# Minibinder mutations against a Spirabiliibacterium VOC family protein

The target was a VOC family protein from Spirabiliibacterium.

Target sequence: MTQPHFLQAQLPTLAEQLAGFEQQISALAQEIGLTLSNYEIDHIALRVNTPERGQAWLAVLQDNGEVISSNIINGRPIYLIKLREPLHLFAQSIAVVELPMPKKPYPIEGWEHIEVVLPTRAGETPSQWCARVIEQFDLKAKTALCLKIDAPKGAGEGLDNTTIAITKLDNSKNKCCIKLHSHSIIEVIDSESEFS

Starting binder sequence: QSAGYVIYLYSVKAPYLDEFIRVVRRALPDYEIEKEPDPALDGGNYIITVIMPEDDEDKQEEYEELAEKFEERVRRRR

Folding the sequences together gives this model.
Amino acid sequence: MTQPHFLQAQLPTLAEQLAGFEQQISALAQEIGLTLSNYEIDHIALRVNTPERGQAWLAVLQDNGEVISSNIINGRPIYLIKLREPLHLFAQSIAVVELPMPKKPYPIEGWEHIEVVLPTRAGETPSQWCARVIEQFDLKAKTALCLKIDAPKGAGEGLDNTTIAITKLDNSKNKCCIKLHSHSIIEVIDSESEFS
Amino acid sequence: QSAGYVIYLYSVKAPYLDEFIRVVRRALPDYEIEKEPDPALDGGNYIITVIMPEDDEDKQEEYEELAEKFEERVRRRR
């Protein structure tokens, strides 16, 4: 008999959310015309509202994986944990979980977004990548979406980590998001190490 | 320290454009707002661009909520 995934045993509230999260993300992906099976989903992200719960979740994730990054971003640590037992969602194995420590409360705790790798083409600038992705999926023409584009920060970063975050404006209290970016999180971490 | 920016894109139907711009300018008076017609044929839509510093997370969330509430209001008028 197969052992249950550690999430089901040790973080059952998060395990219970996975099916609903998968349904919501799949519906958003369908609306934007993104066929998830064509792309790598390199990590999945959580939101937590209190430092105490954040530390409790981190402790379980660390017992079941390895912290591969703990950078301070906007005044709080953001942990990336590579799980020994990956999550299986979207017909993929997803091994990396993002856990930002809270800065302020979110409307809903739990699974919040996936990050999907859409690789750059040879010689493509970050602006050209953004324009191509927006055009490829006709994102400007799709009403009831909000796009958030993180522009490059400038010198000091190894790889350009420009992202397009896509959220549906539908009054959902469970505000799920798909983030598109040009480099996997592992490539970004390796790039930051090299330049640090 | 950070020189990063966040750029929001949101498509607004032409009849609601002036109302949306007015609401955004009242809530976010110090931020850049640009509008451009949707290039699609018979569009009747405008793409609204709002540019904010990356580290101003409170204002980012305020804009996101404003856009969500505006979209809901538009749906209810149908």

All structures and outcomes here were predicted by computer, not measured.

## The pairing strand and the charged face of helix 2

The first mutant, E36D/E54D/E64D/E68Y, was expected to be a far weaker binder than the starting design. The four binder glutamates had formed salt bridges with target Lys140, Lys153, Lys148 and Lys175, respectively. Aspartate keeps the charge with less reach, and tyrosine removes it, so several bridges may have suffered together. The mutant could not be placed reliably on the target, and the starting design remained the incumbent.

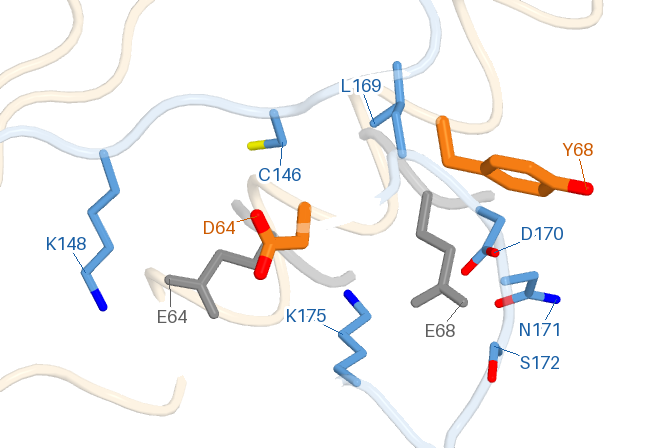
E68Y and E64D near target Lys148, Asn171 and Lys175, with old side chains gray, new ones orange and target residues blue. These views use one predicted model apiece and draw its polar contacts as dashes; a bond that most other predictions lack is treated as absent in the text.

Y5N/V6I/Y10W/E57K was predicted to bind much more weakly than the incumbent. Three mutations fell in binder strand 1, which paired with a target strand. In helix 2, binder Glu57 had hydrogen-bonded to target Asn74 and bridged to Arg76 and Lys103. A lysine there would plausibly be repelled, but no dependable complex emerged to support that idea.

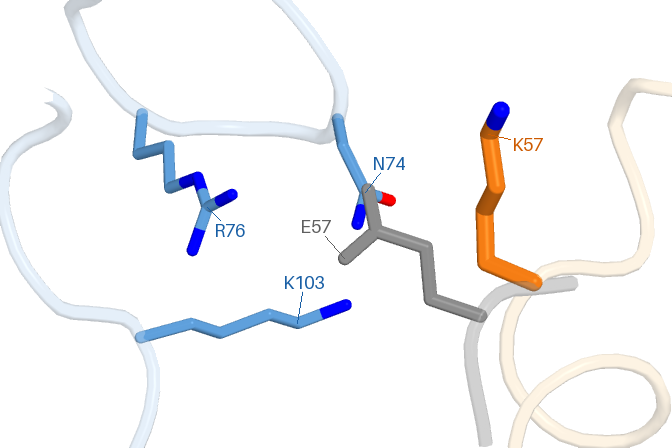
E57K beside target Asn74, Arg76 and Lys103.

For N45R/D55A/E72F, the expectation was again a far weaker binder. Binder Asn45 and Asp55 had only grazed the target, while Glu72 in helix 2 had hydrogen-bonded to target Asn171. Phenylalanine cannot make that side-chain bond, but with the mutant's placement uncertain, the cause of so large a drop stayed unclear.

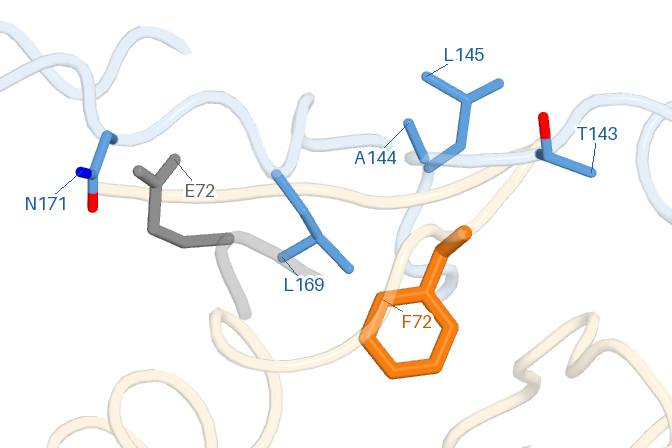
E72F, overlaid on the earlier design's pose, near target Leu169 and Asn171.

A67L/E68R/E71Y was expected to be a stronger binder and became the incumbent. In helix 2, binder Ala67 had hardly reached target Leu169, whereas Leu67 packed against target Cys146. Binder Tyr71 kept the glutamate's contacts with target Ala144 and Leu169 and added Asp170. Binder Arg68 lay against target Leu169 and Lys175, trading a salt bridge to that lysine for a close like charge. Better nonpolar packing may have outweighed both this cost and the loss of binder Glu36's bridge to target Lys140.

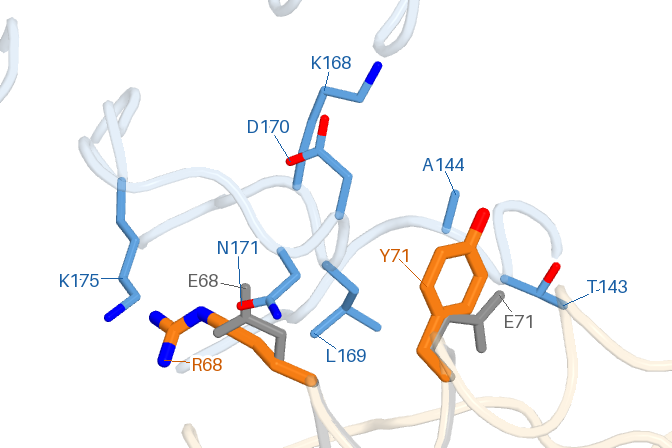
E68R and E71Y around target Ala144, Leu169, Asp170 and Lys175.

Y8L/E64G brought a large fall in predicted binding strength. Both original binder residues had converged on target Lys148: Tyr8 packed against it and Cys146 from strand 1, and Glu64 supplied a salt bridge from helix 2. No reliable binding arrangement was found. Losing the bridge and putting flexible glycine in a helix were both plausible causes.

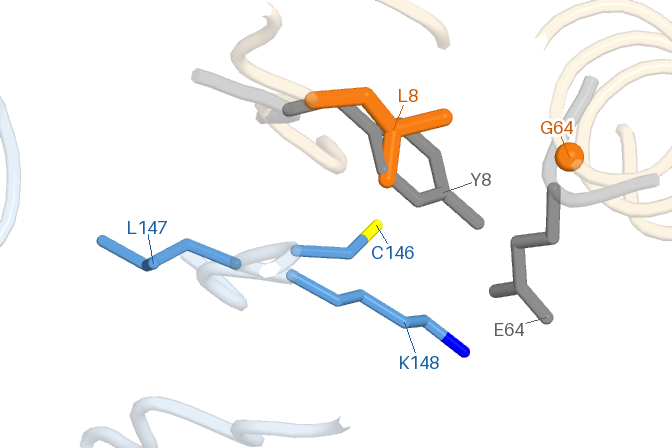
Y8L and E64G next to target Cys146, Leu147 and Lys148.

Y8M/L9K/Y10H/D55N was expected to be a weaker binder. Binder Leu9 had nestled against target Leu147 and Ile149. Lys9 kept the backbone hydrogen bond to Leu147 but lost the Ile149 contact and brought positive charge near target Lys140. Binder Met8 no longer packed against target Cys146, nor His10 against target Leu169. The strand thus stayed paired while its side chains apparently fitted less well.

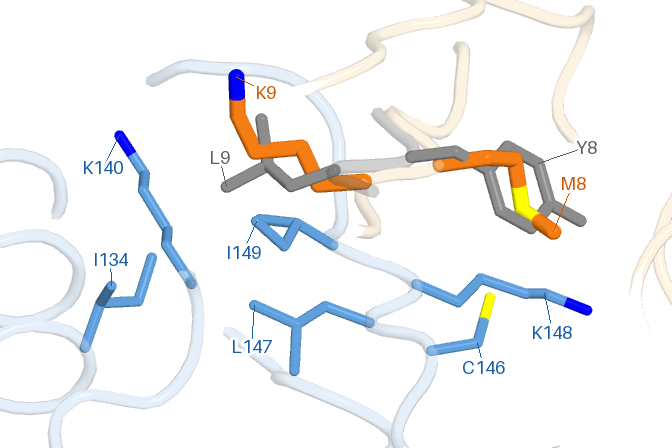
L9K and Y8M among target Lys140, Leu147, Lys148 and Ile149.

With Y8I/E72F, predicted binding was about unchanged, and the incumbent stayed. Binder Ile8 held on to target Lys148 but not Cys146, and binder Leu9 lost its packing against target Leu147. Binder Phe72 rested on target Asp170, where the glutamate had by now only brushed Asn171. Small gains and losses may have cancelled.

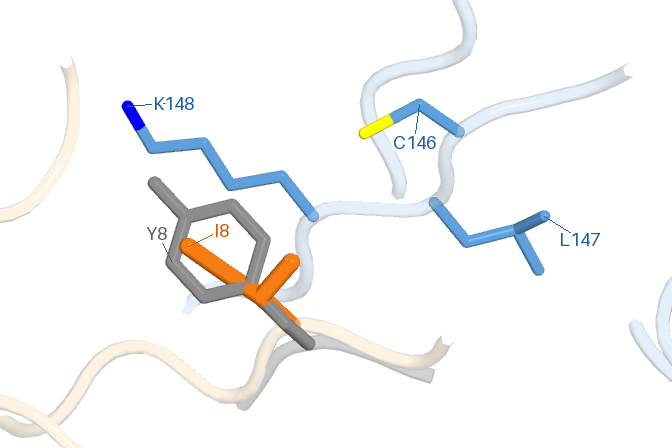
Y8I beside target Cys146, Leu147 and Lys148.

## The loops facing target Lys140 and Asp150

D38N/E72F was expected to be a stronger binder, and both mutations were carried forward. Binder Asp38, in a loop, had made no lasting contact. Asn38 hydrogen-bonded to the backbone of target Lys140, and nearby binder Ala40 settled against Lys140 and Ala141. An amide can donate a hydrogen bond where a carboxylate cannot, which may have helped seat the loop. Binder Phe72 also packed against target Leu169, Asp170 and Asn171, so the credit could not be assigned to either mutation alone.

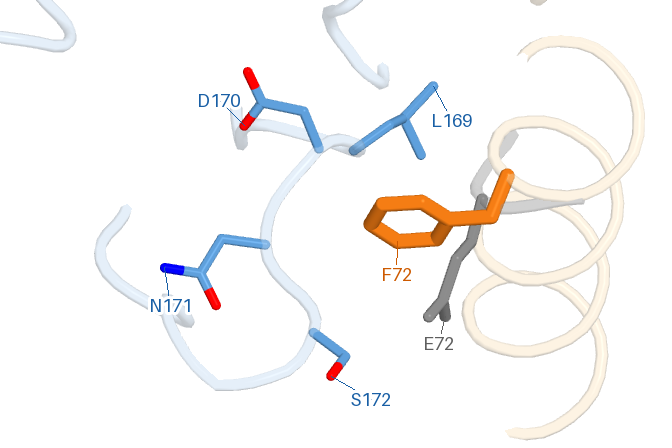
E72F alongside target Leu169, Asp170 and Asn171.

A weaker binder was the prediction for Y5H/N38S/E61V/R68Y. The shorter binder Ser38 lost the bond to target Lys140, and binder Ala40 lost its packing too. Binder Val61 gave up a salt bridge to target Lys104, while Tyr68 removed the like charge near target Lys175 but no longer reached Leu169. Binder His5 preserved the backbone bond to target Ala151. Loosening of the loop was one likely contributor.

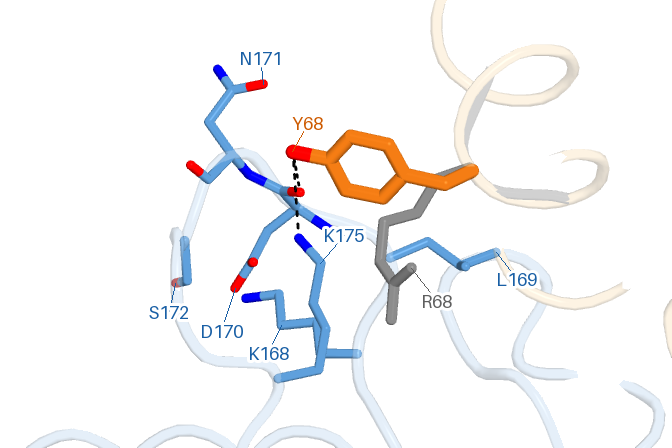
R68Y near target Leu169, Asn171 and Lys175.

I7Q/Y10V/E54R/D55A was expected to bind more strongly and took over as the incumbent. Binder Glu54, in the loop before helix 2, had by this stage only skimmed target Asn74. Arg54 formed a salt bridge with target Asp150 and a hydrogen bond to the Ala151 backbone, although binder Tyr5 lost its own bond to Ala151.

In binder strand 1, Val10 touched target Cys146 as well as Leu169, Gln7 kept the backbone bond to target Ile149, and Tyr8 gained a hydrogen bond to target Lys148. Binder position 55 stayed marginal. The new charge pair and the strand-favoring valine could each have helped.

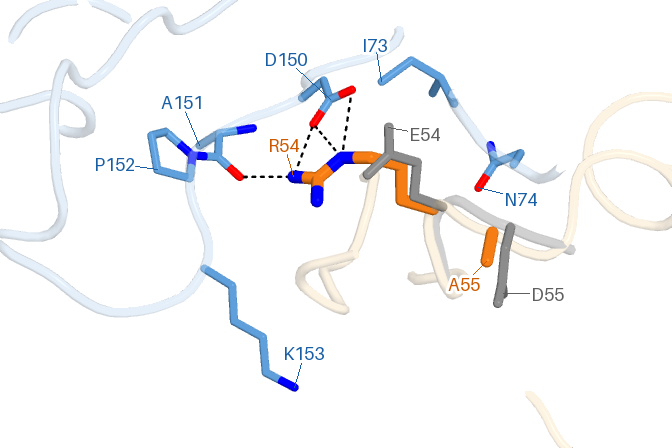
E54R and D55A by target Asn74, Asp150, Ala151 and Lys153.

P39G/A40V/Q60E/R75Q lowered the expected binding strength. Binder Gly39 lost the proline's packing against target Lys140, while Val40 reached the same residues as alanine and Gln75 gave up only a faint contact. Binder Glu60 turned a hydrogen bond with target Lys148 into a salt bridge, but binder Tyr8 and Glu64 lost their polar bonds to that lysine. The added acid may have competed with existing partners instead of reinforcing them.

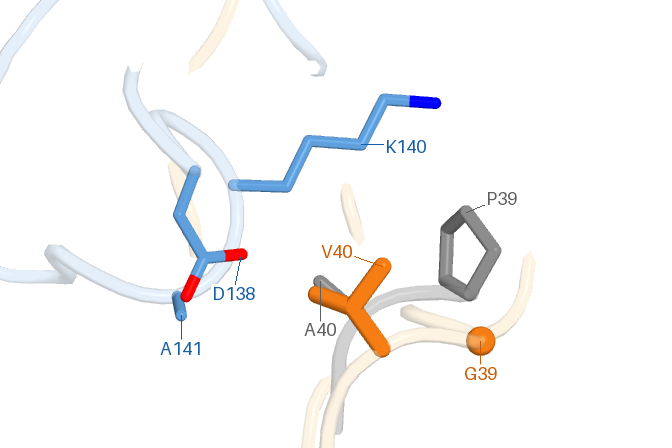
A40V and P39G opposite target Asp138, Lys140 and Ala141.

A3L/N38R/E61G/E64G was expected to be a much weaker binder. The glycines removed salt bridges to target Lys104 and Lys148 and probably destabilized binder helix 2. Binder Arg38 gained a bridge to target Asp138, but its backbone bond to target Lys140 disappeared, as did the packing of binder Pro39 and Ala40 against that lysine. Binder position 3 had little contact before and none that lasted afterward.

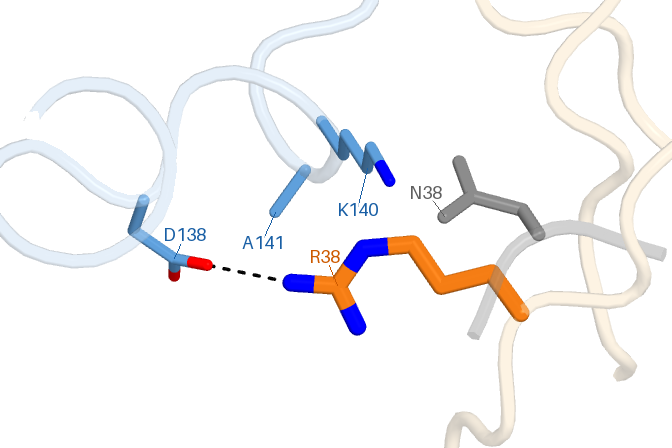
N38R with target Asp138, Lys140 and Ala141.

## Contacts around target Lys104, Lys148 and the strand ends

R54D/E61W/L67I was predicted to bind about as well as the incumbent and was not kept. Binder Asp54 replaced the arginine's bonds with a like charge near target Asp150. Binder Trp61 packed against target Lys104 in place of a salt bridge, and Ile67 still met target Leu169. New contacts from binder Ser11 to the target Thr143 backbone and from Tyr71 to target Ala144 may have compensated. Arg54 appeared dispensable in this combination.

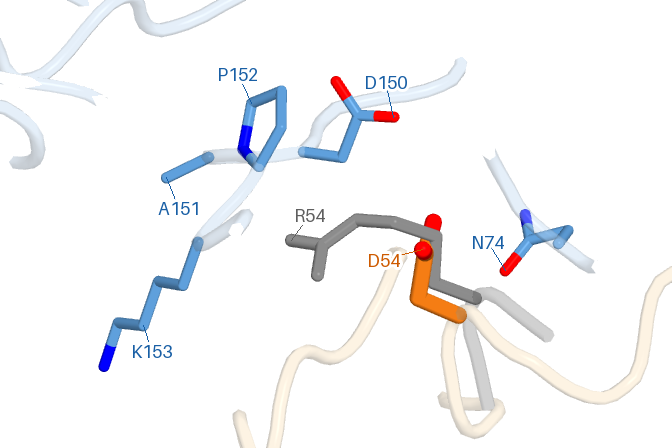
R54D close to target Asp150, Ala151 and Lys153.

A3L/Q60I likewise left expected binding essentially level, so the incumbent stood. Binder Ile60 lost the glutamine's hydrogen bond to target Lys148, and Leu3 again found no stable partner. The Gln60 bond seemed to matter little, perhaps because binder Tyr8 and Glu64 still held that lysine.

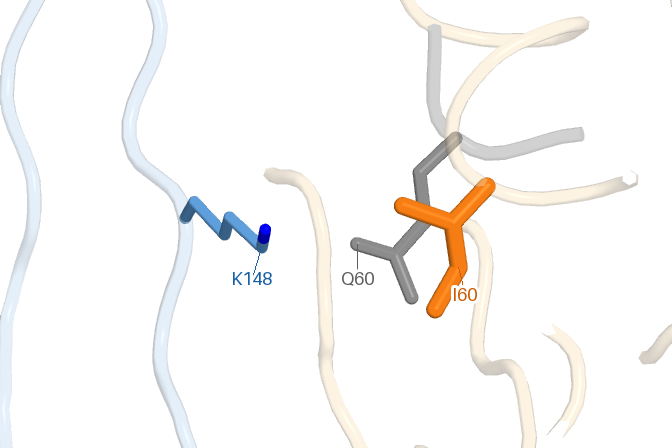
Q60I facing target Lys148.

Y8I/V10M/R54D/L67H was expected to be a weaker binder. Binder Ile8 could not hydrogen-bond to target Lys148, Met10 lost target Leu169, and Asp54 again sat near target Asp150. Binder His67 set a more polar ring against Leu169, and Leu9 slipped off target Leu147. Since Y8I and R54D had each appeared in neutral mutants, the decline might have come from positions 10 and 67 or from accumulated losses.

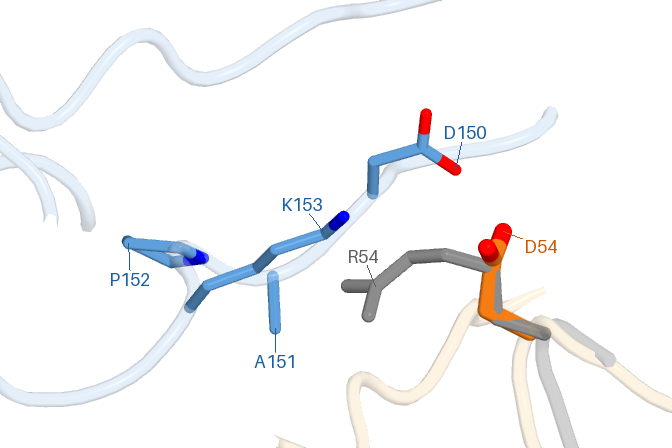
R54D beside target Asp150, Ala151, Pro152 and Lys153.

No appreciable change in binding was predicted for L41A/E61Q, which was set aside. Binder Leu41 had packed against target Ala141, whereas Ala41 made only glancing contacts. Binder Gln61 exchanged the salt bridge with target Lys104 for a hydrogen bond to the target Pro105 backbone, a further sign that this bridge was replaceable.

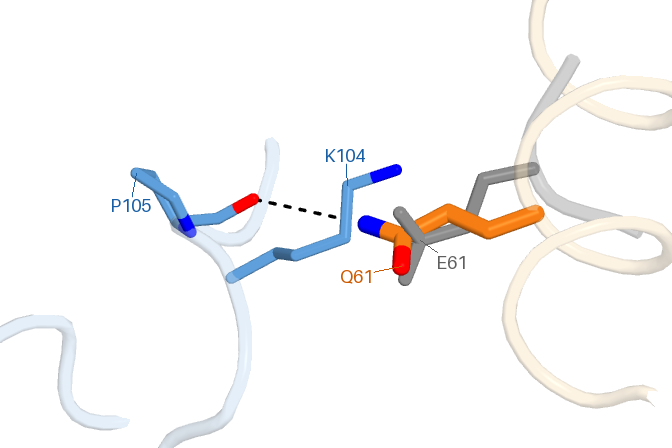
E61Q near target Lys104 and Pro105.

S11T/N38Q/E61P was expected to be a far weaker binder. Binder Thr11 kept the contact with target Thr143 and added a bond to the Lys140 backbone, which binder Gln38 also still reached. Binder Pro61 lost the bridge to target Lys104, and binder Val6, Tyr8 and Pro39 each lost an interaction. Because tryptophan and glutamine had been tolerated at position 61, distortion of helix 2 by proline seemed a likelier cause than the missing charge.

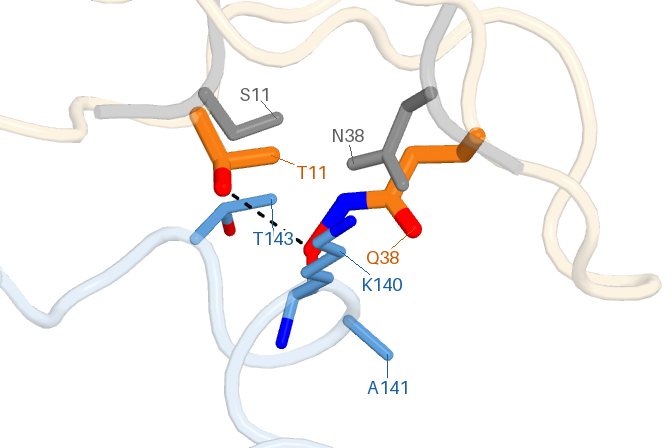
S11T and N38Q around target Lys140, Ala141 and Thr143.

## The whole interface

The best design combined A67L/E68R/E71Y, D38N/E72F and I7Q/Y10V/E54R/D55A. It was expected to be a far stronger binder than the starting design, and its interface was modelled with confidence.

Final binder sequence: QSAGYVQYLVSVKAPYLDEFIRVVRRALPDYEIEKEPNPALDGGNYIITVIMPRADEDKQEEYEELLRKFYFRVRRRR

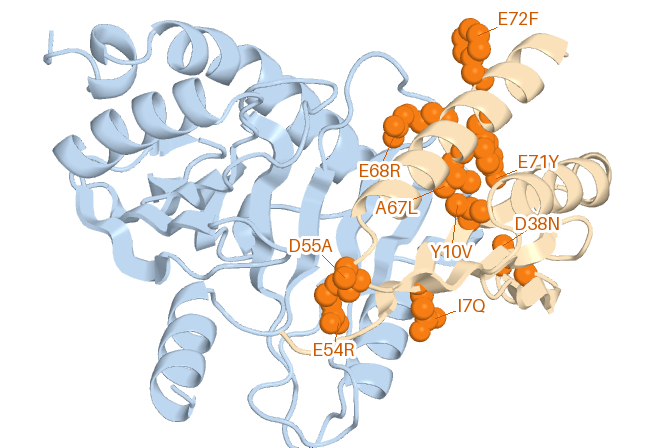
The final complex, with the target pale blue, the binder pale orange and side chains that differ from the start as orange spheres.

The predictions favored a binder strand paired through the backbone of positions 7 and 9 with target Ile149 and Leu147. Around it they favored hydrophobic packing: binder Leu9 against those same residues, Val10 against target Cys146 and Leu169, and an aliphatic residue at 67 with Tyr71 over Leu169. Since mutations always came in groups, these individual preferences remained inferences.

Among polar contacts, the predictions favored acids on binder helix 2, with Glu57 facing target Arg76, Asp58 facing Lys104 and especially Glu64 facing Lys148, supported by binder Tyr8. They also favored binder Asn38, with Pro39 and Ala40, against target Lys140 and Ala141. Binder Arg54 suited target Asp150, although it could be replaced in some combinations, as could binder residues 3, 41, 60 and 61.

The changes to avoid were those that accompanied weaker predicted binding: lysine at binder position 9 or 57, shortening or removing the Glu64 side chain, replacing Asn38, and glycine or proline within helix 2.